Designing an antibody Fv against a carrier domain-containing protein

The target is a carrier domain-containing protein from the Rhizobium/Agrobacterium group.

Target sequence: MLDVRSIIRFSLEQSGLGPTRIAEVLAGSQMFGATGILNSLELVHFVARLSEELNIDVFTFMSDLDITSSTAFQSIDDLSRFIESKVNRAA

Starting Fv, numbered sequentially along each chain: VH: EVKLEESGGGLVQPGGSMKLSCAASGFTFSDHAMNWVRQSPEKGLEWVAEIRSKAQNYAIYYAESVKERFTILRDDSKSSVYLQMNSLRAEDTGIYYCSRAIEIPDYGISLGMDVWGAGTTVTVSS VL: DIQMTQSPTSLSASVGETVTITCRTSENIFLFFTWYQQKQGKSPQVLVYNADNLGDGVPSRFSGSGSGTQYSLKINSLQPEDFGTYYCQHIGEYSTTFGGGTKLEIK

Co-folded model of the target and the binder:
Amino acid sequence: MLDVRSIIRFSLEQSGLGPTRIAEVLAGSQMFGATGILNSLELVHFVARLSEELNIDVFTFMSDLDITSSTAFQSIDDLSRFIESKVNRAA
Amino acid sequence: EVKLEESGGGLVQPGGSMKLSCAASGFTFSDHAMNWVRQSPEKGLEWVAEIRSKAQNYAIYYAESVKERFTILRDDSKSSVYLQMNSLRAEDTGIYYCSRAIEIPDYGISLGMDVWGAGTTVTVSS
Amino acid sequence: DIQMTQSPTSLSASVGETVTITCRTSENIFLFFTWYQQKQGKSPQVLVYNADNLGDGVPSRFSGSGSGTQYSLKINSLQPEDFGTYYCQHIGEYSTTFGGGTKLEIK
Repeated sequence: MLDVRSIIRFSLEQSGLGPTRIAEVLAGSQMFGATGILNSLELVHFVARLSEELNIDVFTFMSDLDITSSTAFQSIDDLSRFIESKVNRAA
Repeated sequence: EVKLEESGGGLVQPGGSMKLSCAASGFTFSDHAMNWVRQSPEKGLEWVAEIRSKAQNYAIYYAESVKERFTILRDDSKSSVYLQMNSLRAEDTGIYYCSRAIEIPDYGISLGMDVWGAGTTVTVSS
Repeated sequence: DIQMTQSPTSLSASVGETVTITCRTSENIFLFFTWYQQKQGKSPQVLVYNADNLGDGVPSRFSGSGSGTQYSLKINSLQPEDFGTYYCQHIGEYSTTFGGGTKLEIK
């Protein structure tokens, strides 16, 4: 049984974020962008950890993310929906 | 002081062979992917080959232009990386740099190259 | 393969000016993007890695930005030591590509 929010929290912890910033992400704060909680290096680290936890090839996962036209990093809910769409695919 | 020092360049005829060496010091060599990058006036900087760290099982990648003609090797006990170049062509002429990758810890994903040697010149000419 | 289009190819500017160099990619590259400076007769040196992270010892007048298919290097208050050639780089899973370079000359 996949708990996407727990996987996200674990991946944030493993990327070096402190508990205050993790709590802000979990509360729905924008994850990346001008006011985002993560900087670019933290984001790449986080996505790498997230892809490992989901057992998805990191470059395949990143190619499906389009940060110029995607809303995936606008909130944890948006990211959760993106992840659910990737892990619920049939074959 | 972190340092990379290339050697082995020189003049070689088309079809010939040459081996470049790069000696590293000042860091834990086995923890880093290593690269060869060449430079010419016509093409600017051109990546040639990468050999990944021990943790990444020494995986090797080549630019298409050199595939099957060049071989990258490393010897962690000597903190050295090598480039064996065979069937050399005029277009292989340039300055060859050895470089150390910046990596995401634990994943071996490169973010760029933070340490470069001074380069060694290879001239392929009749 | 990822095509890299670096512009401008050359640029002349005065000390104290602000300049911007741009690199476009043929596909989204998710921040795997790095800028290098090469001074005449020297090897390249990393300036900005992962799109916007300054390399060690790089002055704060350099900054990187961008995402997706467009990335920029900005140099505020240009100094005489900043002239040289600037290269962008995309880093992929199995290969990497450099841009064609931008020669920055102090006028």

All the structures and binding outcomes here are computed, and none has been measured.

Light-chain D52 hydrogen-bonds to target S40, while light-chain E93 rests on target F59, close to the like charge of target D57. Does D52F+E93R compromise binding relative to the starting design?

Prediction: No, it is an improvement, and this design becomes the template, the best so far, on which the next step builds. F52 lies against target F32 and S40. R93 stays on target F59 and forms a salt bridge with target D57. Both aromatic packing and turning repulsion into attraction plausibly help, but their shares cannot be separated.

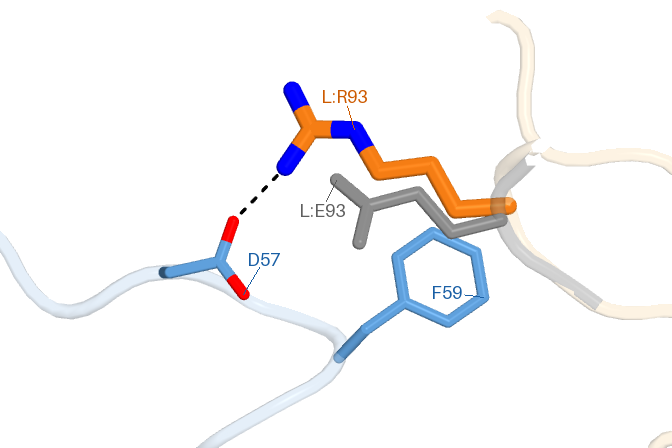
Light-chain E93R beside target D57 and F59, with the old side chain gray, the new one orange and target residues blue. Dashes in these pictures mark polar contacts in a single prediction; a bond that most other predictions lack is treated as absent in the text.

Heavy-chain I109, in CDR-H3, sits against target V58 and F59. Is the antibody a worse binder after I109V?

Prediction: Yes, it binds worse, and the template stays. Valine only grazes target V58 and no longer reaches F59. One carbon smaller, it is probably too short for this hydrophobic patch.

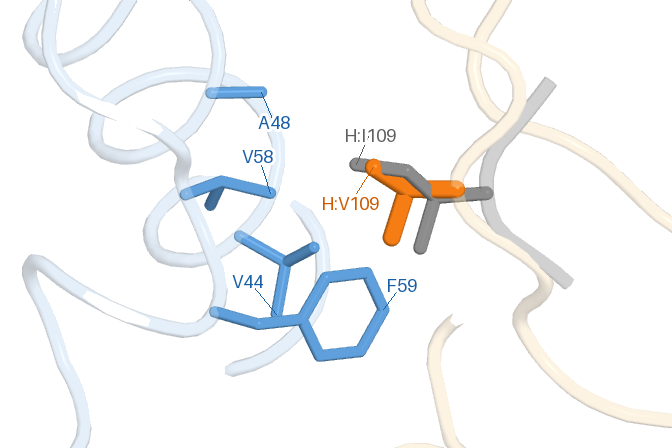
Heavy-chain I109V with target V44, A48, V58 and F59.

Heavy-chain Y107 lies across target H45, A48, R49 and E52, hydrogen-bonding to the last two. Heavy-chain D106 and light-chain I29 have no lasting target contact. Gain, loss or no change from heavy-chain D106S+Y107L with light-chain I29V?

Prediction: Loss, so none is kept. L107 retains only target A48, S106 brushes target R49 and E52, and V29 stays off the target. Reduced coverage of this helix may contribute, but the step cannot single out one replacement.

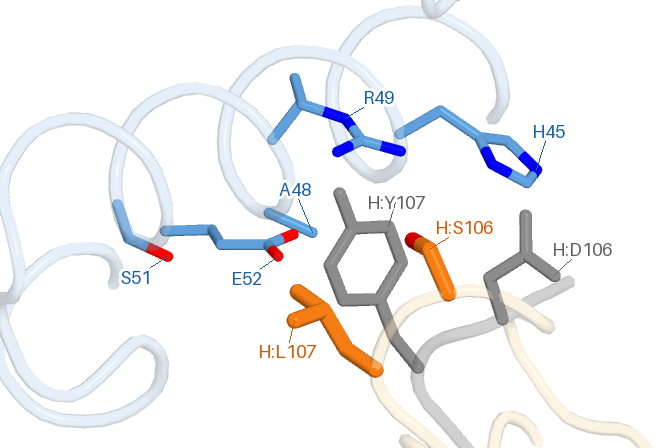
Heavy-chain D106S+Y107L with target H45, A48, R49 and E52.

Light-chain F52, in CDR-L2, contacts target F32 and S40. Does F52Y compromise binding relative to the template?

Prediction: No, it matches the template, which keeps F52. Tyrosine meets the same target residues, suggesting that the ring does the work and the hydroxyl adds little.

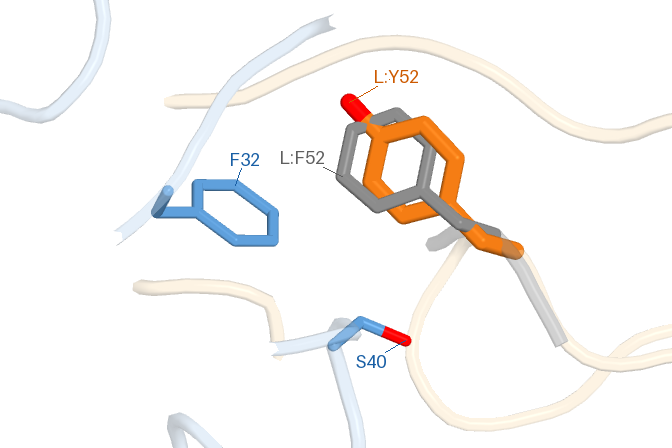
Light-chain F52Y beside target F32 and S40.

Heavy-chain Y107 still spans target H45, A48, R49 and E52. Is the antibody a worse binder after Y107I?

Prediction: No, it binds about the same, and Y107 stays. Isoleucine leans on target A48 and R49 without the tyrosine's hydrogen bonds. Those bonds may bring little net benefit, as often happens where water can supply the same partners.

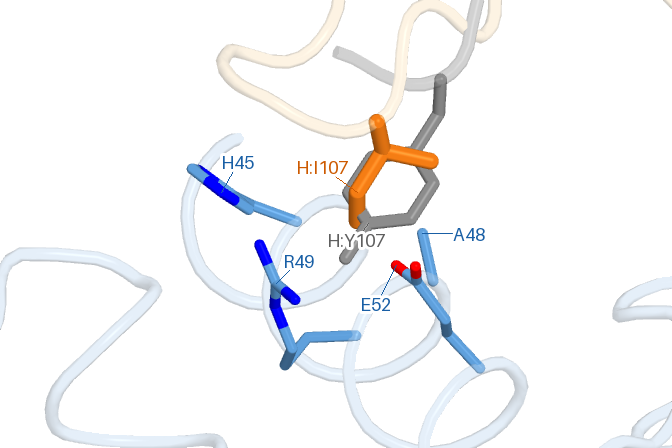
Heavy-chain Y107I with target H45, A48, R49 and E52.

Heavy-chain I104, also in CDR-H3, nestles against target V44 and H45. Gain, loss or no change from I104W?

Prediction: A large loss, and I104 remains. The variant has no reliable placement on the target, so its contacts cannot be read. A reasonable guess is that the bulky indole does not fit where isoleucine meets the helix.

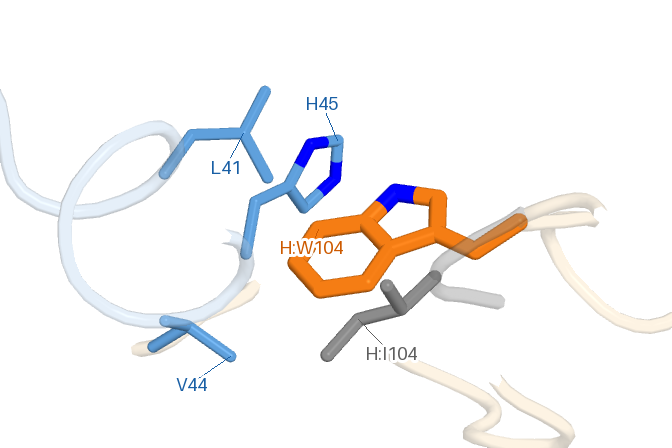
Heavy-chain I104W with target L41, V44 and H45.

Light-chain N28, in CDR-L1, makes only glancing contact with target D66 in the template. Does N28G compromise binding?

Prediction: No, it improves binding and gives the new template. G28 merely skims target S63, but heavy-chain P105 and D106 gain hydrogen bonds to target H45, while some packing by heavy-chain I109 and light-chain F30 disappears. Glycine's backbone freedom may let the antibody settle differently, making the benefit indirect.

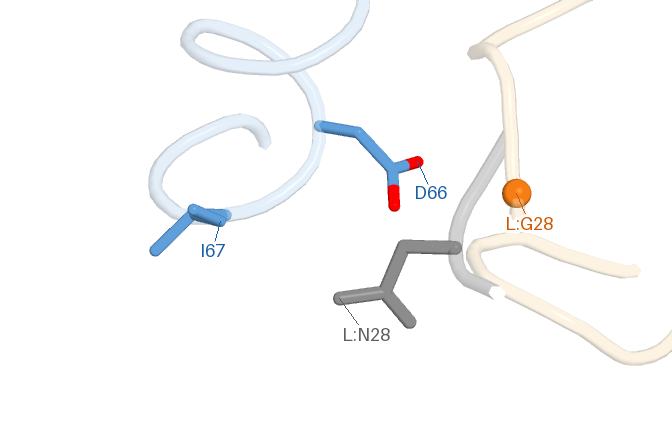
Light-chain N28G near target D66 and I67.

Light-chain Y49, a framework residue, just reaches target L41. Is the antibody a worse binder after Y49E?

Prediction: Yes, it binds worse, and the replacement is dropped. Glutamate lightly contacts target S40 and L41, and heavy-chain P105 and D106 lose their hold on target H45. A charge beside a leucine, with no positive partner, probably costs more in lost hydration than it returns.

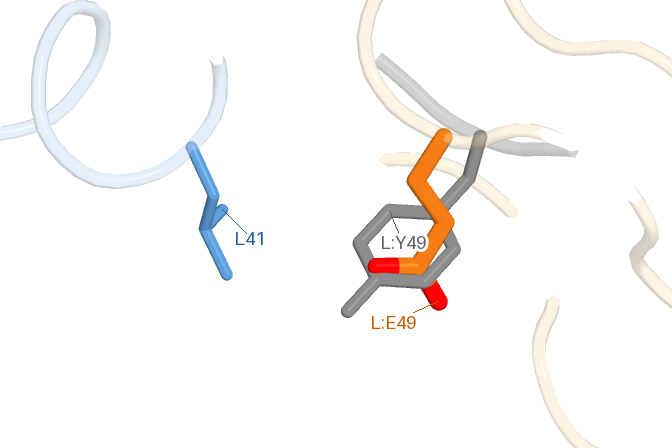
Light-chain Y49E beside target L41.

Heavy-chain I109 and light-chain R93 both touch target F59, and R93 also pairs with target D57. Gain, loss or no change from heavy-chain I109W with light-chain R93I?

Prediction: A large loss, leaving the template unchanged. W109 spreads over target V58, F59 and M62, and I93 still meets F59, but the salt bridge is gone. The missing charge pair, crowding by tryptophan or both could be responsible. Broader hydrophobic contact does not guarantee a better design.

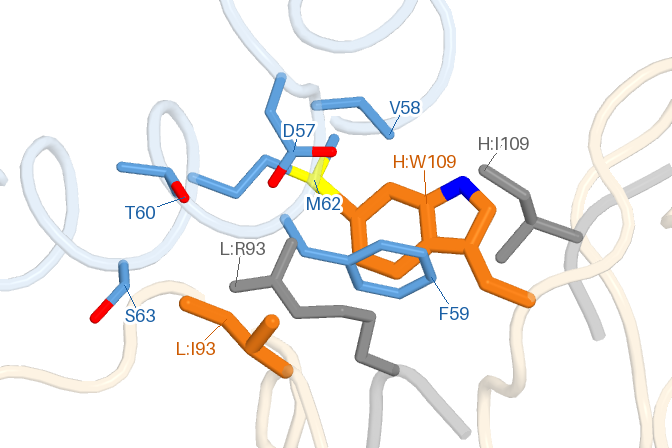
Heavy-chain I109W and light-chain R93I with target D57, V58, F59 and M62.

Light-chain L31 sits among target F32, S40, L43, V44 and M62. Does L31S compromise binding relative to the template?

Prediction: Yes, severely, so L31 stays. Serine barely reaches target V44, the antibody shifts on the target, and heavy-chain P105 and D106 let go of target H45. Leucine appears to anchor CDR-L1 in a mostly hydrophobic site that a small polar side chain cannot fill.

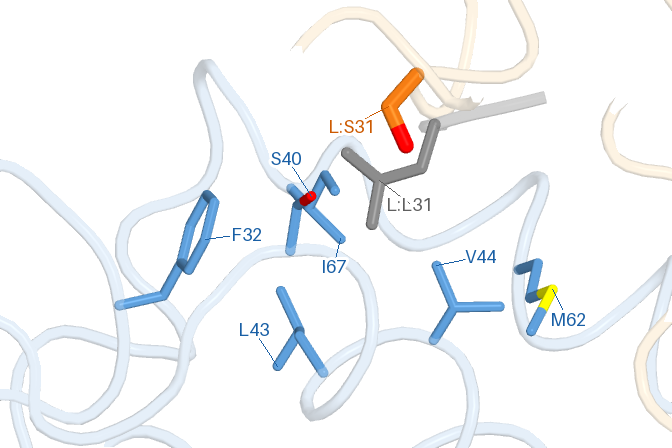
Light-chain L31S among target F32, S40, L43, V44 and M62.

Its neighbour, light-chain F32, leans on target F59 in the template. Is the antibody a worse binder after light-chain F32I?

Prediction: Yes, it binds worse, and phenylalanine is retained. Isoleucine contacts target M62 instead, and the links from heavy-chain P105 and D106 to target H45 again disappear. The flat ring may support the fit of the surrounding loops in a way a branched chain does not.

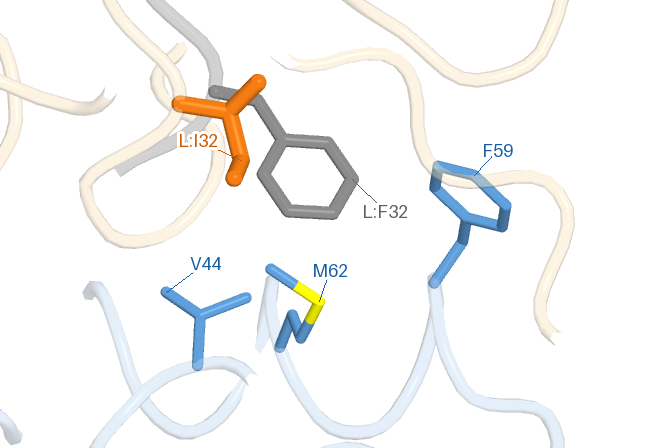
Light-chain F32I with target V44, F59 and M62.

Heavy-chain P105 rests on target H45 and hydrogen-bonds to it through the backbone. Gain, loss or no change from P105F?

Prediction: Loss, and the template keeps proline. F105 finds no stable target contact, and heavy-chain D106 and Y107 also lose target H45. Proline's constrained backbone likely helps hold this part of CDR-H3 in shape.

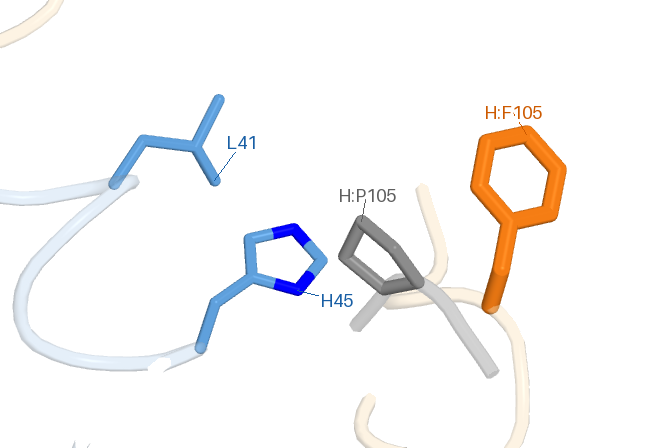
Heavy-chain P105F near target L41 and H45.

Light-chain N53, in CDR-L2, hydrogen-bonds to target S40. Does N53I compromise binding?

Prediction: No, it is an improvement, and it enters the template. Isoleucine gives up the hydrogen bond and packs against target L41, while light-chain F32 regains target M62. Covering a hydrophobic leucine seems worth more than this polar contact, especially as light-chain N50 still bonds to target S40.

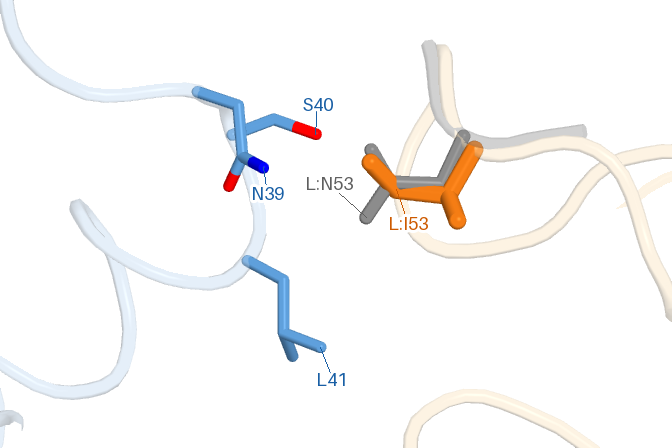
Light-chain N53I with target N39, S40 and L41.

Heavy-chain Y107 covers target H45 and A48 and hydrogen-bonds to R49 and E52. Light-chain N50 touches target S40 and V44, with hydrogen bonds to S40 and the L41 backbone. Is the antibody a worse binder after heavy-chain Y107R with light-chain N50D?

Prediction: Yes, far worse, and neither is kept. R107 touches target A48 and forms a salt bridge with E52, but sits near the positive charge of target R49. D50 still hydrogen-bonds to target S40 and L41. Repulsion at the arginine or partial burial of the aspartate could explain the loss.

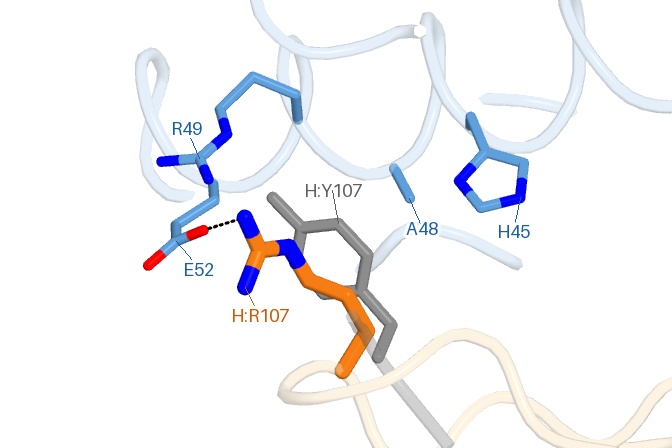
Heavy-chain Y107R with target H45, A48, R49 and E52.

Light-chain F33, in CDR-L1, has no persistent contact with the target. Gain, loss or no change from F33M?

Prediction: Gain, and M33 joins the template. Methionine also stays off the target. Nearby, light-chain F30 picks up target V44, while light-chain F32 loses target V44 and F59. These contacts do not explain the gain, though repacking beneath the loop is possible.

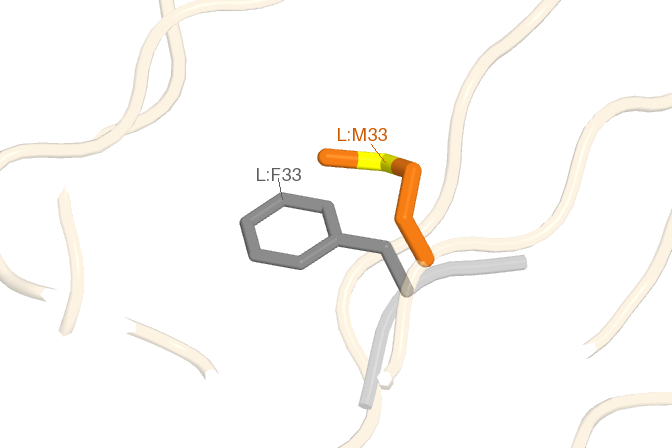
Light-chain F33M, with no target residue close enough to draw.

Heavy-chain D106 now grazes target R49, light-chain I29 bonds through its backbone to target D66, and light-chain I91 has no lasting target contact. Does heavy-chain D106E with light-chain I29V+I91P compromise binding?

Prediction: No, it is an improvement, and all three are carried forward. E106 and P91 make no stable target contact, and V29 only brushes target D66. Light-chain N50 gains a hydrogen bond to the backbone of target S40, while heavy-chain Y107 and I109 lose some packing. The contacts give no clear reason; loop shape may matter, but no single replacement can take the credit.

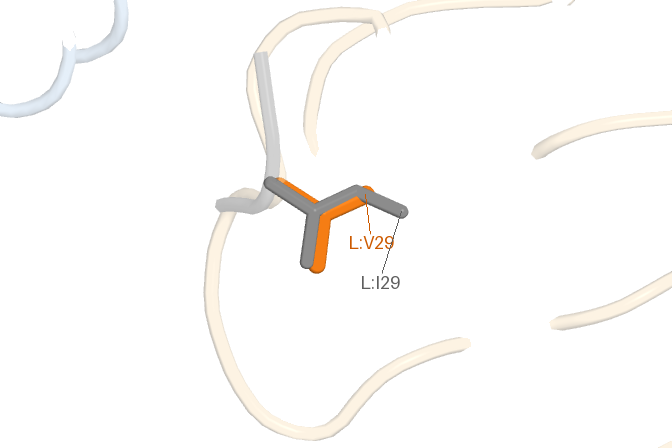
Light-chain I29V, with no target residue near enough to show.

In this template, heavy-chain Y107 lies on target A48 and E52 and hydrogen-bonds to E52. Is the antibody a worse binder after Y107L alone?

Prediction: Yes, it binds worse, and Y107 stays. Leucine contacts only target R49, and a new salt bridge from heavy-chain E106 to that arginine does not compensate. Isoleucine, tolerated in an earlier template, also lacks the hydroxyl, so side-chain shape or the changed surroundings are likelier causes than the lost hydrogen bond alone.

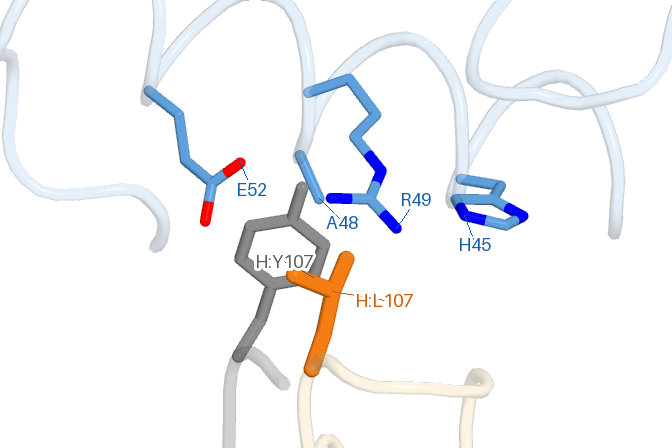
Heavy-chain Y107L with target H45, A48, R49 and E52.

Light-chain L31 now packs against target F32 and S40, and light-chain N50 hydrogen-bonds to both the side chain and backbone of target S40. Gain, loss or no change from L31D+N50D?

Prediction: A large loss, and the template stands. No dependable bound arrangement emerges. Two carboxylates near a largely hydrophobic surface would be costly to strip of water and might repel each other. That fits the earlier losses involving these positions, although N50D is never tested alone.

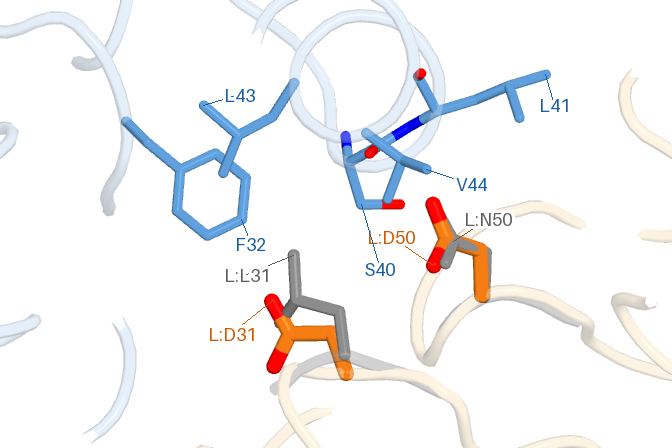
Light-chain L31D+N50D laid onto the earlier design's pose, with target F32, S40, L41, L43 and V44.

The best design overall carries heavy-chain D106E and light-chain N28G+I29V+F33M+D52F+N53I+I91P+E93R. It is predicted to bind far better than the start, with a confidently modelled interface.

Final Fv: VH: EVKLEESGGGLVQPGGSMKLSCAASGFTFSDHAMNWVRQSPEKGLEWVAEIRSKAQNYAIYYAESVKERFTILRDDSKSSVYLQMNSLRAEDTGIYYCSRAIEIPEYGISLGMDVWGAGTTVTVSS VL: DIQMTQSPTSLSASVGETVTITCRTSEGVFLFMTWYQQKQGKSPQVLVYNAFILGDGVPSRFSGSGSGTQYSLKINSLQPEDFGTYYCQHPGRYSTTFGGGTKLEIK

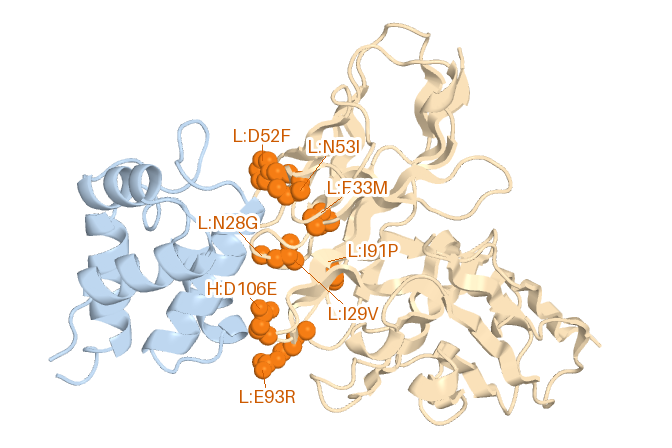
The whole final complex, with the target pale blue, the binder pale orange and side chains that differ from the start as orange spheres.

What, then, does this target want? The predictions favor hydrophobic cover from CDR-L1: light-chain L31 against target F32 and S40, and the rings of light-chain F30 and F32 against target V44 and M62. In CDR-L2 they favor phenylalanine or tyrosine at light-chain 52 and isoleucine at 53 over target L41, with neutral N50 hydrogen-bonding to target S40. Arginine at light-chain 93 appears well suited to target D57 and F59, though it is only ever changed alongside another residue.

On the heavy chain, the predictions favor isoleucine at 104 against target H45 and at 109 against target F59, proline at 105, and tyrosine at 107 over target A48 and E52, where isoleucine also serves in one template. They also reward changes with little direct contact, such as light-chain G28 and M33.

They disfavor polar or acidic residues at light-chain 31, glutamate at light-chain 49 and isoleucine at light-chain 32, along with heavy-chain W104, F105, L107 and V109. Heavy-chain R107 with light-chain D50, and heavy-chain W109 with light-chain I93, are disfavored as pairs, with the blame within each unresolved.